# A helical minibinder against a Polaribacter PLAT domain-containing protein

The target was a PLAT domain-containing protein from Polaribacter, and the sequence used may represent just one domain of it. The binding site ran from a hydrophobic N-terminal helix, along a loop rich in glutamate and threonine, to a short strand and its neighbors.

Target sequence: MKLKIIFLVSLLAFLGCSETTETTLELCNECVIIDNNLYNKTATTGYNISNAVLNGDLLTVNIAASGCDGNSWSATLVDANLILESNPTQRNIKINFVNKEACLAVWSKDFTFNISHLKESNTTILLNLYGWDSQIQY

Starting binder, 87 residues: DLEILIKLLTKQKEKMKKLVEKYEEFIEIGKDLLENAEKYKLPEESKKQMFQIYEKYIFKRDEYEFKYEIAKILLKYLIIEYIIENQ

Computed backbone of the complex, before any changes:
Amino acid sequence: MKLKIIFLVSLLAFLGCSETTETTLELCNECVIIDNNLYNKTATTGYNISNAVLNGDLLTVNIAASGCDGNSWSATLVDANLILESNPTQRNIKINFVNKEACLAVWSKDFTFNISHLKESNTTILLNLYGWDSQIQY
Amino acid sequence: DLEILIKLLTKQKEKMKKLVEKYEEFIEIGKDLLENAEKYKLPEESKKQMFQIYEKYIFKRDEYEFKYEIAKILLKYLIIEYIIENQ
């Protein structure tokens, strides 16, 4: 009787998981994704953009958020898959930011994205980064 | 205390079902992202990273689906035991 109950409790503990934390869509770190549905679903809360600098094909974005040290942070650049009818052509981009750190200290970290695949010709394009008030010329 | 165990197991079963559904959603999103990555010829390293995460989601979905099936079986046995004890 007590052995049967102990076995059942052990199975229940096996089923009771350490996986109770909110599951967030994780993507690749410092990668560029082109997808309209993901762009529209990507939240823009939980971080601030402190700086955005383009050097050649490399866009470096400084992200500030609360955390422990920022070492487990992940950021993905998501393009809306929309080319705006303008001269120069415009593209809308957004950061998908994943932060699972529970500390309350404020940290910042640079994330660098190779954006060469957003540009199919040598023609200048303008990048509208959500959360950054300046257009980025590429 | 079978009643308490049945309540706890029912709660865990429903939690596993919700996690299966969540990871199924992530798997479908991952398929779309991988298709677009091929269409736009994104870097091979980026595609490799996306595929590794996609595989992680499949593994997680399968893990929770297995736990859900076990929980259903255990719950069936506990309900039978409860009925027998309360005749």

All structures and effects on binding described here were computed, and none was measured. Each round edited the incumbent, the best design up to that point.

## The flanks of the site and the central loop

Round 1 combined L5K and P43L, and predicted affinity fell sharply. In the binder, Leu5 of helix 1 had grazed target Leu12, while the loop residue Pro43 had rested against target His117. The variant could not be placed reliably. Losing the proline may have loosened the loop, but the two edits were not separated.

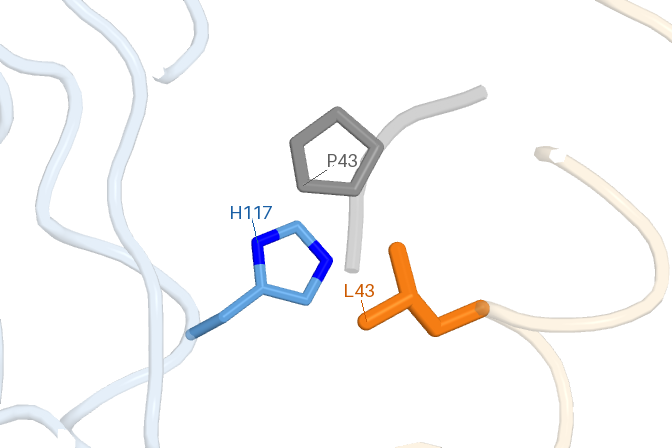
P43L near target His117, with the variant laid onto the earlier pose; the old side chain is gray, the new one orange and the target blue. The close-ups each come from a single predicted structure, whose polar contacts are dashed; the description keeps to bonds found in a majority of the models.

Round 2 introduced L74P in helix 3, which the calculation disfavored. Binder Leu74 had leaned on target Leu11, whereas proline found no lasting partner. Proline also lacks the amide hydrogen that a helix uses, so it probably disturbed the backbone as well.

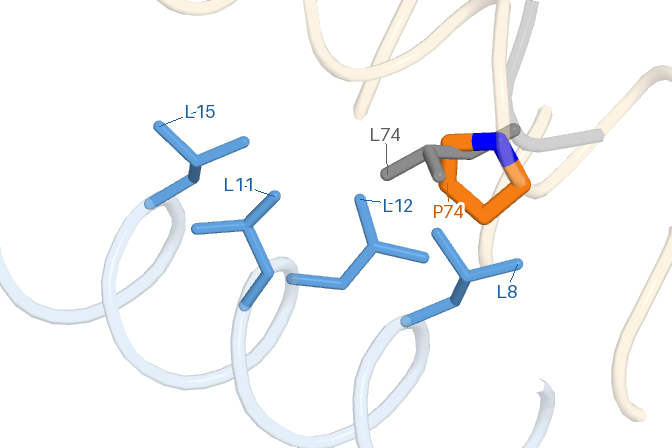
L74P with target Leu8, Leu11, Leu12 and Leu15.

With G30L and E38R in round 3, predicted affinity rose. Gly30 in binder helix 1 had made no stable contact, but leucine reached target Leu25 in the central loop, plausibly covering more of that nonpolar side chain. Position 38 in helix 2 engaged the target with neither residue, though a charge reversal could matter near such an acidic site. Both edits entered the incumbent.

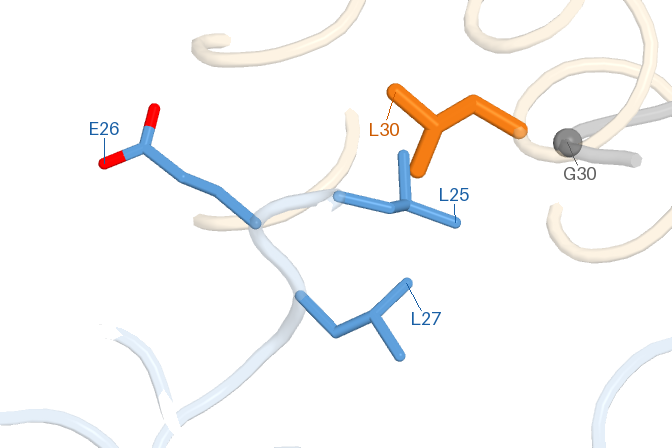
G30L beside target Leu25, Glu26 and Leu27.

Round 4 paired K41R with K67V and was strongly disfavored. Arg41 in binder helix 2 kept the contact with target His117 and added a backbone hydrogen bond. In helix 3, Lys67 had lain against target Phe14 and Leu15, while the shorter valine met Leu12 instead. Binder Leu33 and Tyr40 also lost contacts around the target strand, suggesting a disturbance well beyond the edited positions.

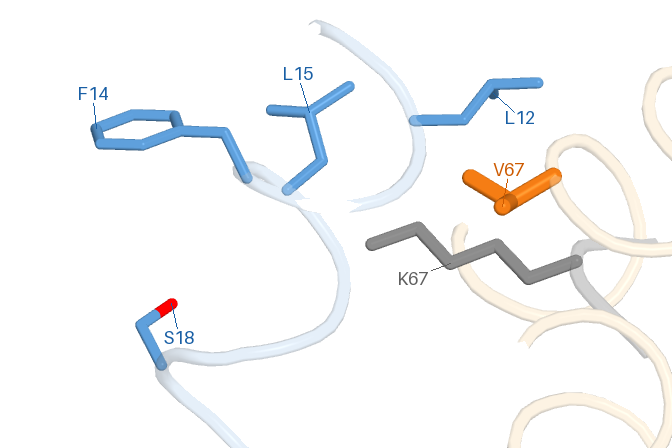
K67V with target Leu12, Phe14, Leu15 and Ser18.

E25P and Q49H, in round 5, lowered predicted affinity. Proline removed the salt bridge from binder Glu25 to target Lys41. Gln49 in helix 3 had touched target Cys28 and hydrogen-bonded to the Asn29 backbone, but histidine bonded to target Glu26. The binder shifted, and helix 1 gained contacts at target Leu15 and Cys17 while losing some at Thr24 and Leu25.

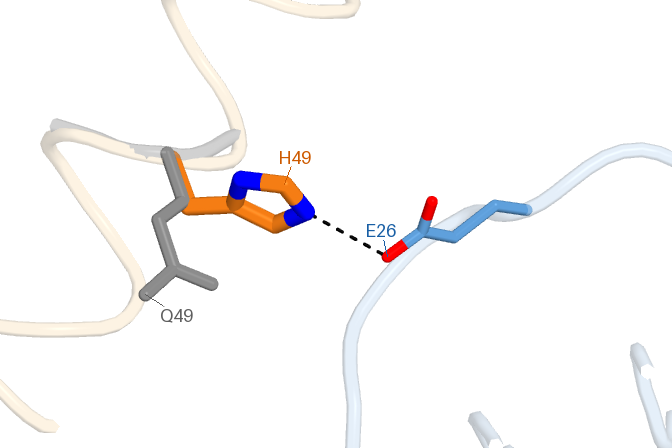
Q49H and target Glu26, with the old binder laid onto the new pose.

Round 6 tested F26V alone, and predicted affinity fell steeply. Phe26 in binder helix 1 had spread across target Thr23, Thr24 and Leu25. With valine, no dependable binding arrangement emerged. A small, branched side chain presumably could not cover this stretch as the aromatic ring had.

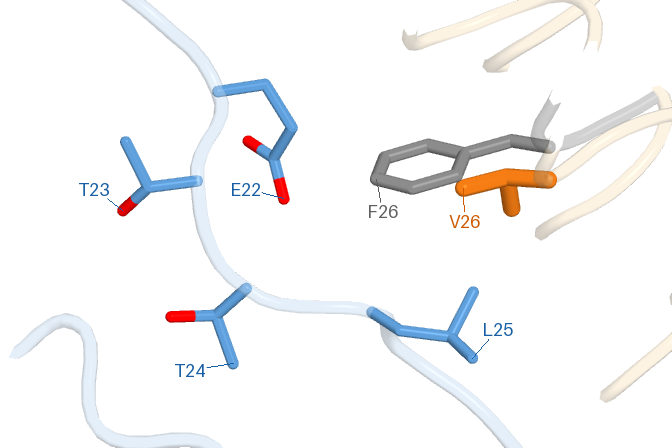
F26V with target Glu22, Thr23, Thr24 and Leu25.

L30F and E63L left predicted affinity about level in round 7. Binder Phe30 retained the leucine's contact with target Leu25 and extended to Leu27, while position 63 in helix 3 had no persistent partner before or after. Contacts elsewhere were both gained and lost, and the incumbent stayed.

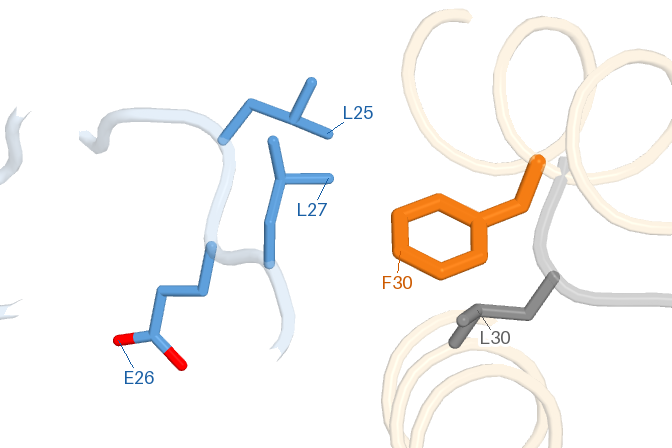
L30F beside target Leu25, Glu26 and Leu27.

## Around target Cys28 and the strand

Round 8 brought Y40V and M50V, a pair the calculation disfavored. Tyr40 in binder helix 2 had covered target Ile33 and Ile34 and hydrogen-bonded to Asp35, but valine kept only Ile34. Met50 in helix 3 had spanned target Leu27, Cys28 and Ile33, and its replacement kept only Cys28. The binder also moved, consistent with side chains too short to hold both loop and strand.

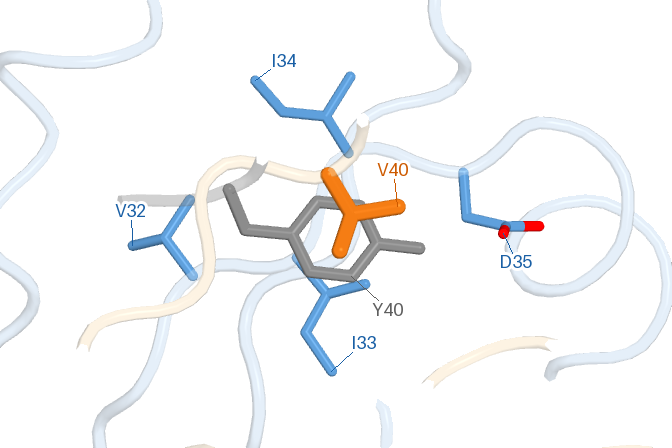
Y40V against target Val32, Ile33, Ile34 and Asp35.

In round 9, D32Y and Q49N made predicted affinity fall. Tyrosine removed a negative charge from helix 1 near target Asp35, but only brushed that residue. Binder Asn49, a methylene shorter than glutamine, lost both target Cys28 and the hydrogen bond to the Asn29 backbone. That loss may have outweighed any relief of repulsion.

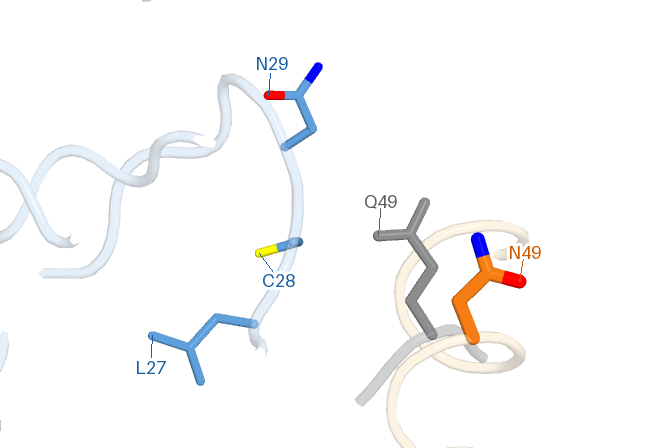
Q49N with target Leu27, Cys28 and Asn29.

Round 10 made the single edit S46F, which was heavily disfavored. Ser46 in binder helix 3 had sat against target Cys28, whereas phenylalanine merely skimmed Ile33. Binder Gln49 lost its bond to target Asn29, and Ile53 parted from target Glu26. The ring was probably too bulky for this close approach.

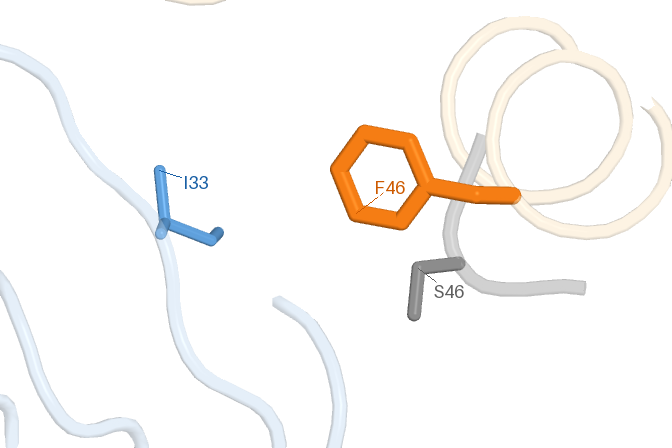
S46F near target Ile33, with the old binder laid onto the new pose.

Round 11 tried S46V, and predicted affinity fell. Valine preserved the contact with target Cys28, yet binder Gln49 again lost its hydrogen bond and Met50 came off that cysteine. Even modest extra bulk seemed to unsettle the neighbors.

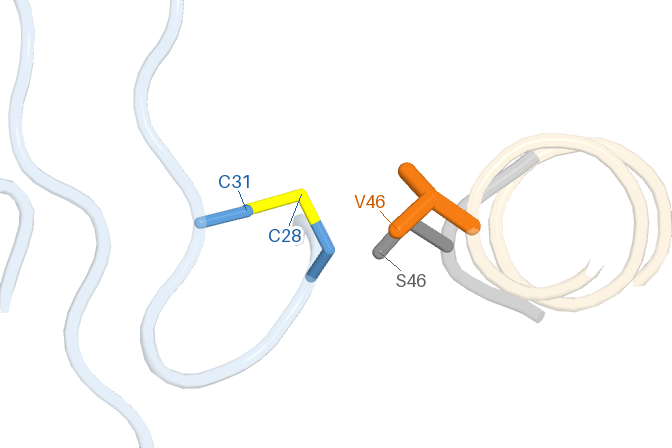
S46V beside target Cys28 and Cys31.

K39F, in round 12, was favored by the calculation and joined the incumbent. Neither side chain at this helix 2 position held on to the target, so its own contacts did not explain the gain. The adjacent binder Arg38 now lay against target Ile34 and hydrogen-bonded to Asn81, while binder Asp32 was no longer close to target Asp35. Binder Leu33 and Tyr40 gave up some strand contact, which suggested a local rearrangement.

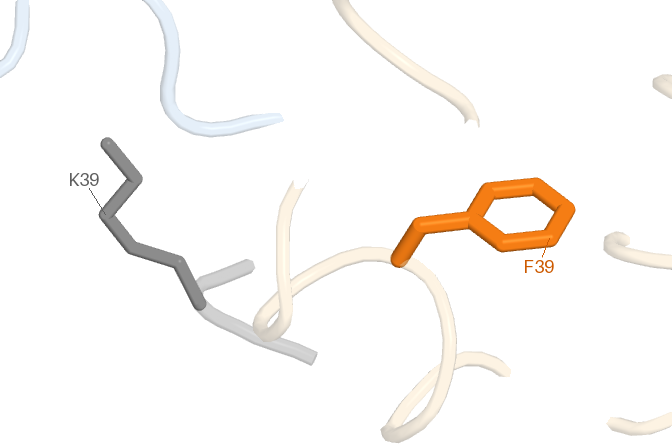
K39F, with the old binder laid onto the new pose and no target residue near enough to draw.

## Along the acidic loop

Round 13 tested K11I in helix 1, with essentially no change in predicted affinity. Neither residue made a sustained target contact. New contacts appeared elsewhere, including a hydrogen bond from binder Lys67 to target Ser18, but the edit was not retained.

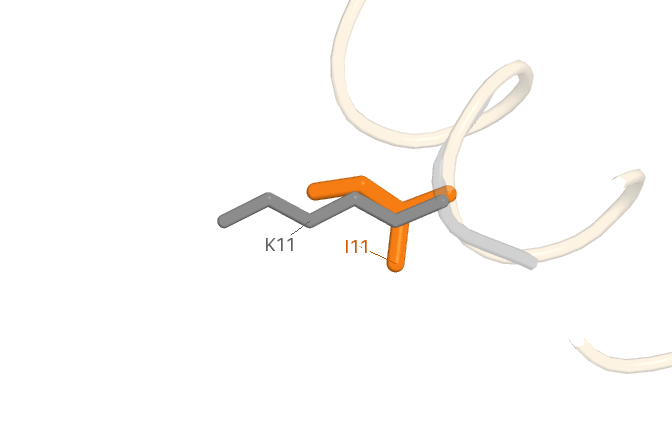
K11I, with no target residue near enough to draw.

Round 14 combined L19D and S46W, and predicted affinity dropped. Asp19 in binder helix 1 kept the leucine's contact with target Thr21 and added a hydrogen bond. Trp46 traded target Cys28 for Cys31, Val32 and His117. The added contacts did not account for the decline. Bulk at position 46 was a plausible cause, as was a new carboxylate beside an acidic loop.

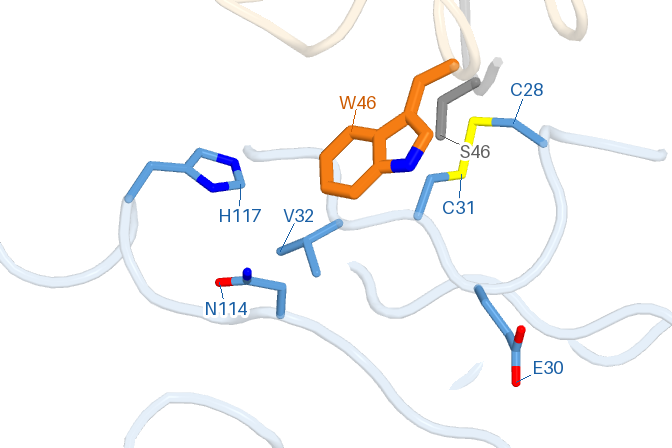
S46W among target Cys28, Cys31, Val32 and His117.

L30H and D32N followed in round 15, and predicted affinity rose. Binder position 30 exchanged its nonpolar contact with target Leu25 for a hydrogen bond to the Glu26 backbone. Position 32 had no stable contact either way, although asparagine removed a negative charge. Either change could have suited this acidic surface, and both were carried forward.

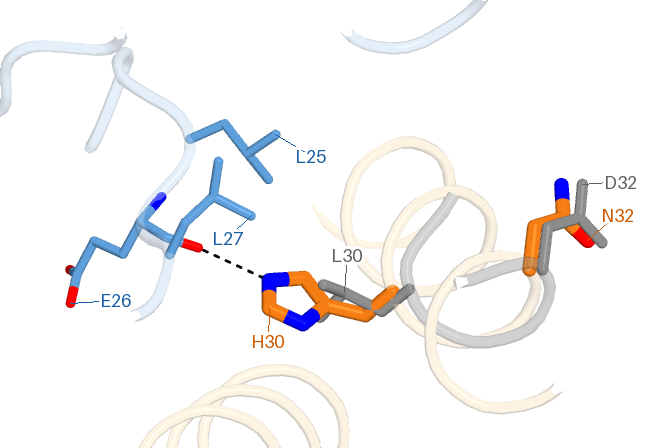
L30H and D32N with target Leu25, Glu26 and Leu27.

Round 16 placed K56E and Y57W in helix 3, and the calculation strongly disfavored them. Binder Lys56, despite lying near target Lys100, had formed a salt bridge with target Glu26, which glutamate could not do. Binder Tyr57 had hydrogen-bonded to the Glu26 backbone, whereas tryptophan simply rested against that residue. Losing these polar links together was the likely cost, though their shares remained unknown.

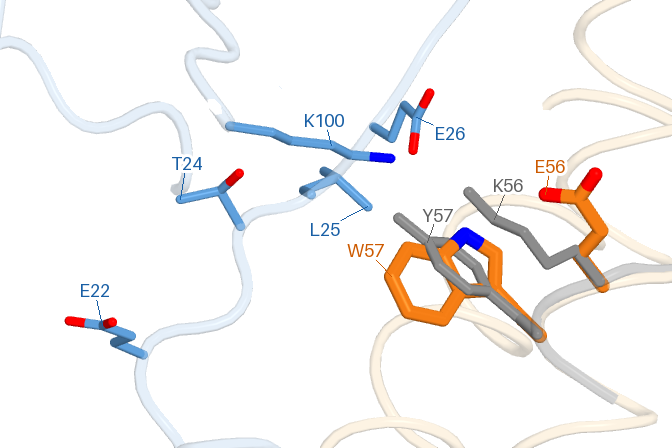
K56E and Y57W with target Glu22, Thr24, Leu25, Glu26 and Lys100.

## The target's N-terminal helix

In round 17, L74I and L78Q left predicted affinity much as it was. In the incumbent, Leu74 only grazed target Leu8, and isoleucine settled against Leu11 instead. Farther along helix 3, Gln78 brushed target Leu8 where leucine had made no regular contact. The pair was not kept.

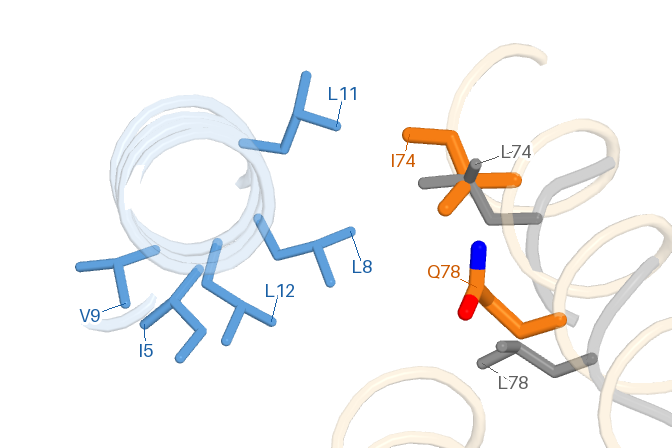
L74I and L78Q with target Ile5, Leu8, Val9, Leu11 and Leu12.

Round 18 isolated L74I, which was neither favored nor disfavored. This time the light contact with target Leu8 gave way to one with Ser10. The changing partners suggested a loosely defined part of the interface, and the incumbent stood.

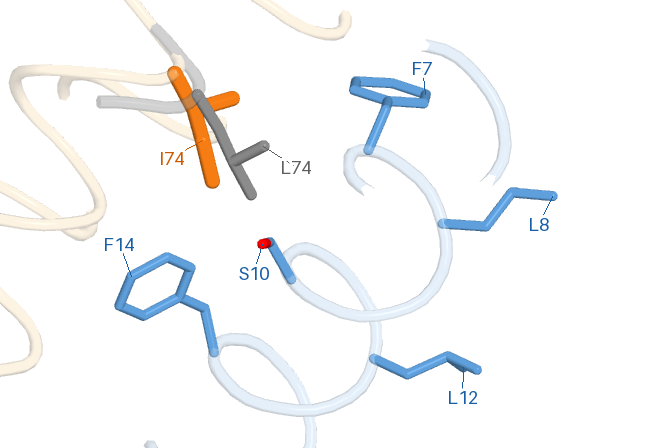
L74I with target Phe7, Leu8, Ser10, Leu12 and Phe14.

## The whole interface

The best design came from round 15 and differed from the start by G30H, D32N, E38R and K39F. Its predicted affinity was far higher than that of the starting binder, and its interface was modelled with confidence.

Final binder: DLEILIKLLTKQKEKMKKLVEKYEEFIEIHKNLLENARFYKLPEESKKQMFQIYEKYIFKRDEYEFKYEIAKILLKYLIIEYIIENQ

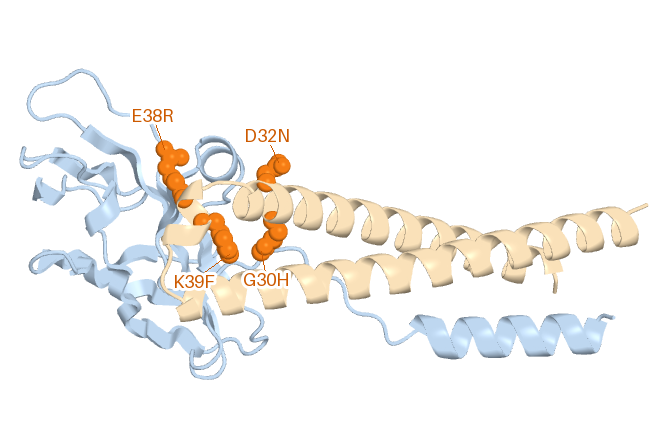
The final complex, with the target pale blue, the binder pale orange and side chains that differ from the start as orange spheres.

The predictions favored a binder that gripped the target loop from Thr24 to Asn29. On helix 1, that meant a broad aromatic side chain at position 26 over target Thr24 and Leu25, with Ile29 alongside. Position 30 did best with a side chain that reached the loop, ultimately a hydrogen-bonding histidine accompanied by neutral Asn32. On helix 3, the preferred set was a small Ser46 against target Cys28, a Gln49 long enough to reach the Asn29 backbone, nonpolar Met50 and Ile53, and Lys56 and Tyr57 as polar partners for target Glu26. At the flanks, binder Tyr64 and Lys67 met target Glu19, and Arg38 reached target Ile34 and Asn81 once Phe39 was beside it.

The calculation disfavored bulk at binder position 46 and a small side chain at 26. It also disfavored designs that put proline in a helix, shortened the side chains facing Cys28 and the strand, or gave up the polar links to target Glu26, although much of that evidence came from paired edits. Extra contacts at the edges of the site generally did not make up for a looser modelled hold on the central loop.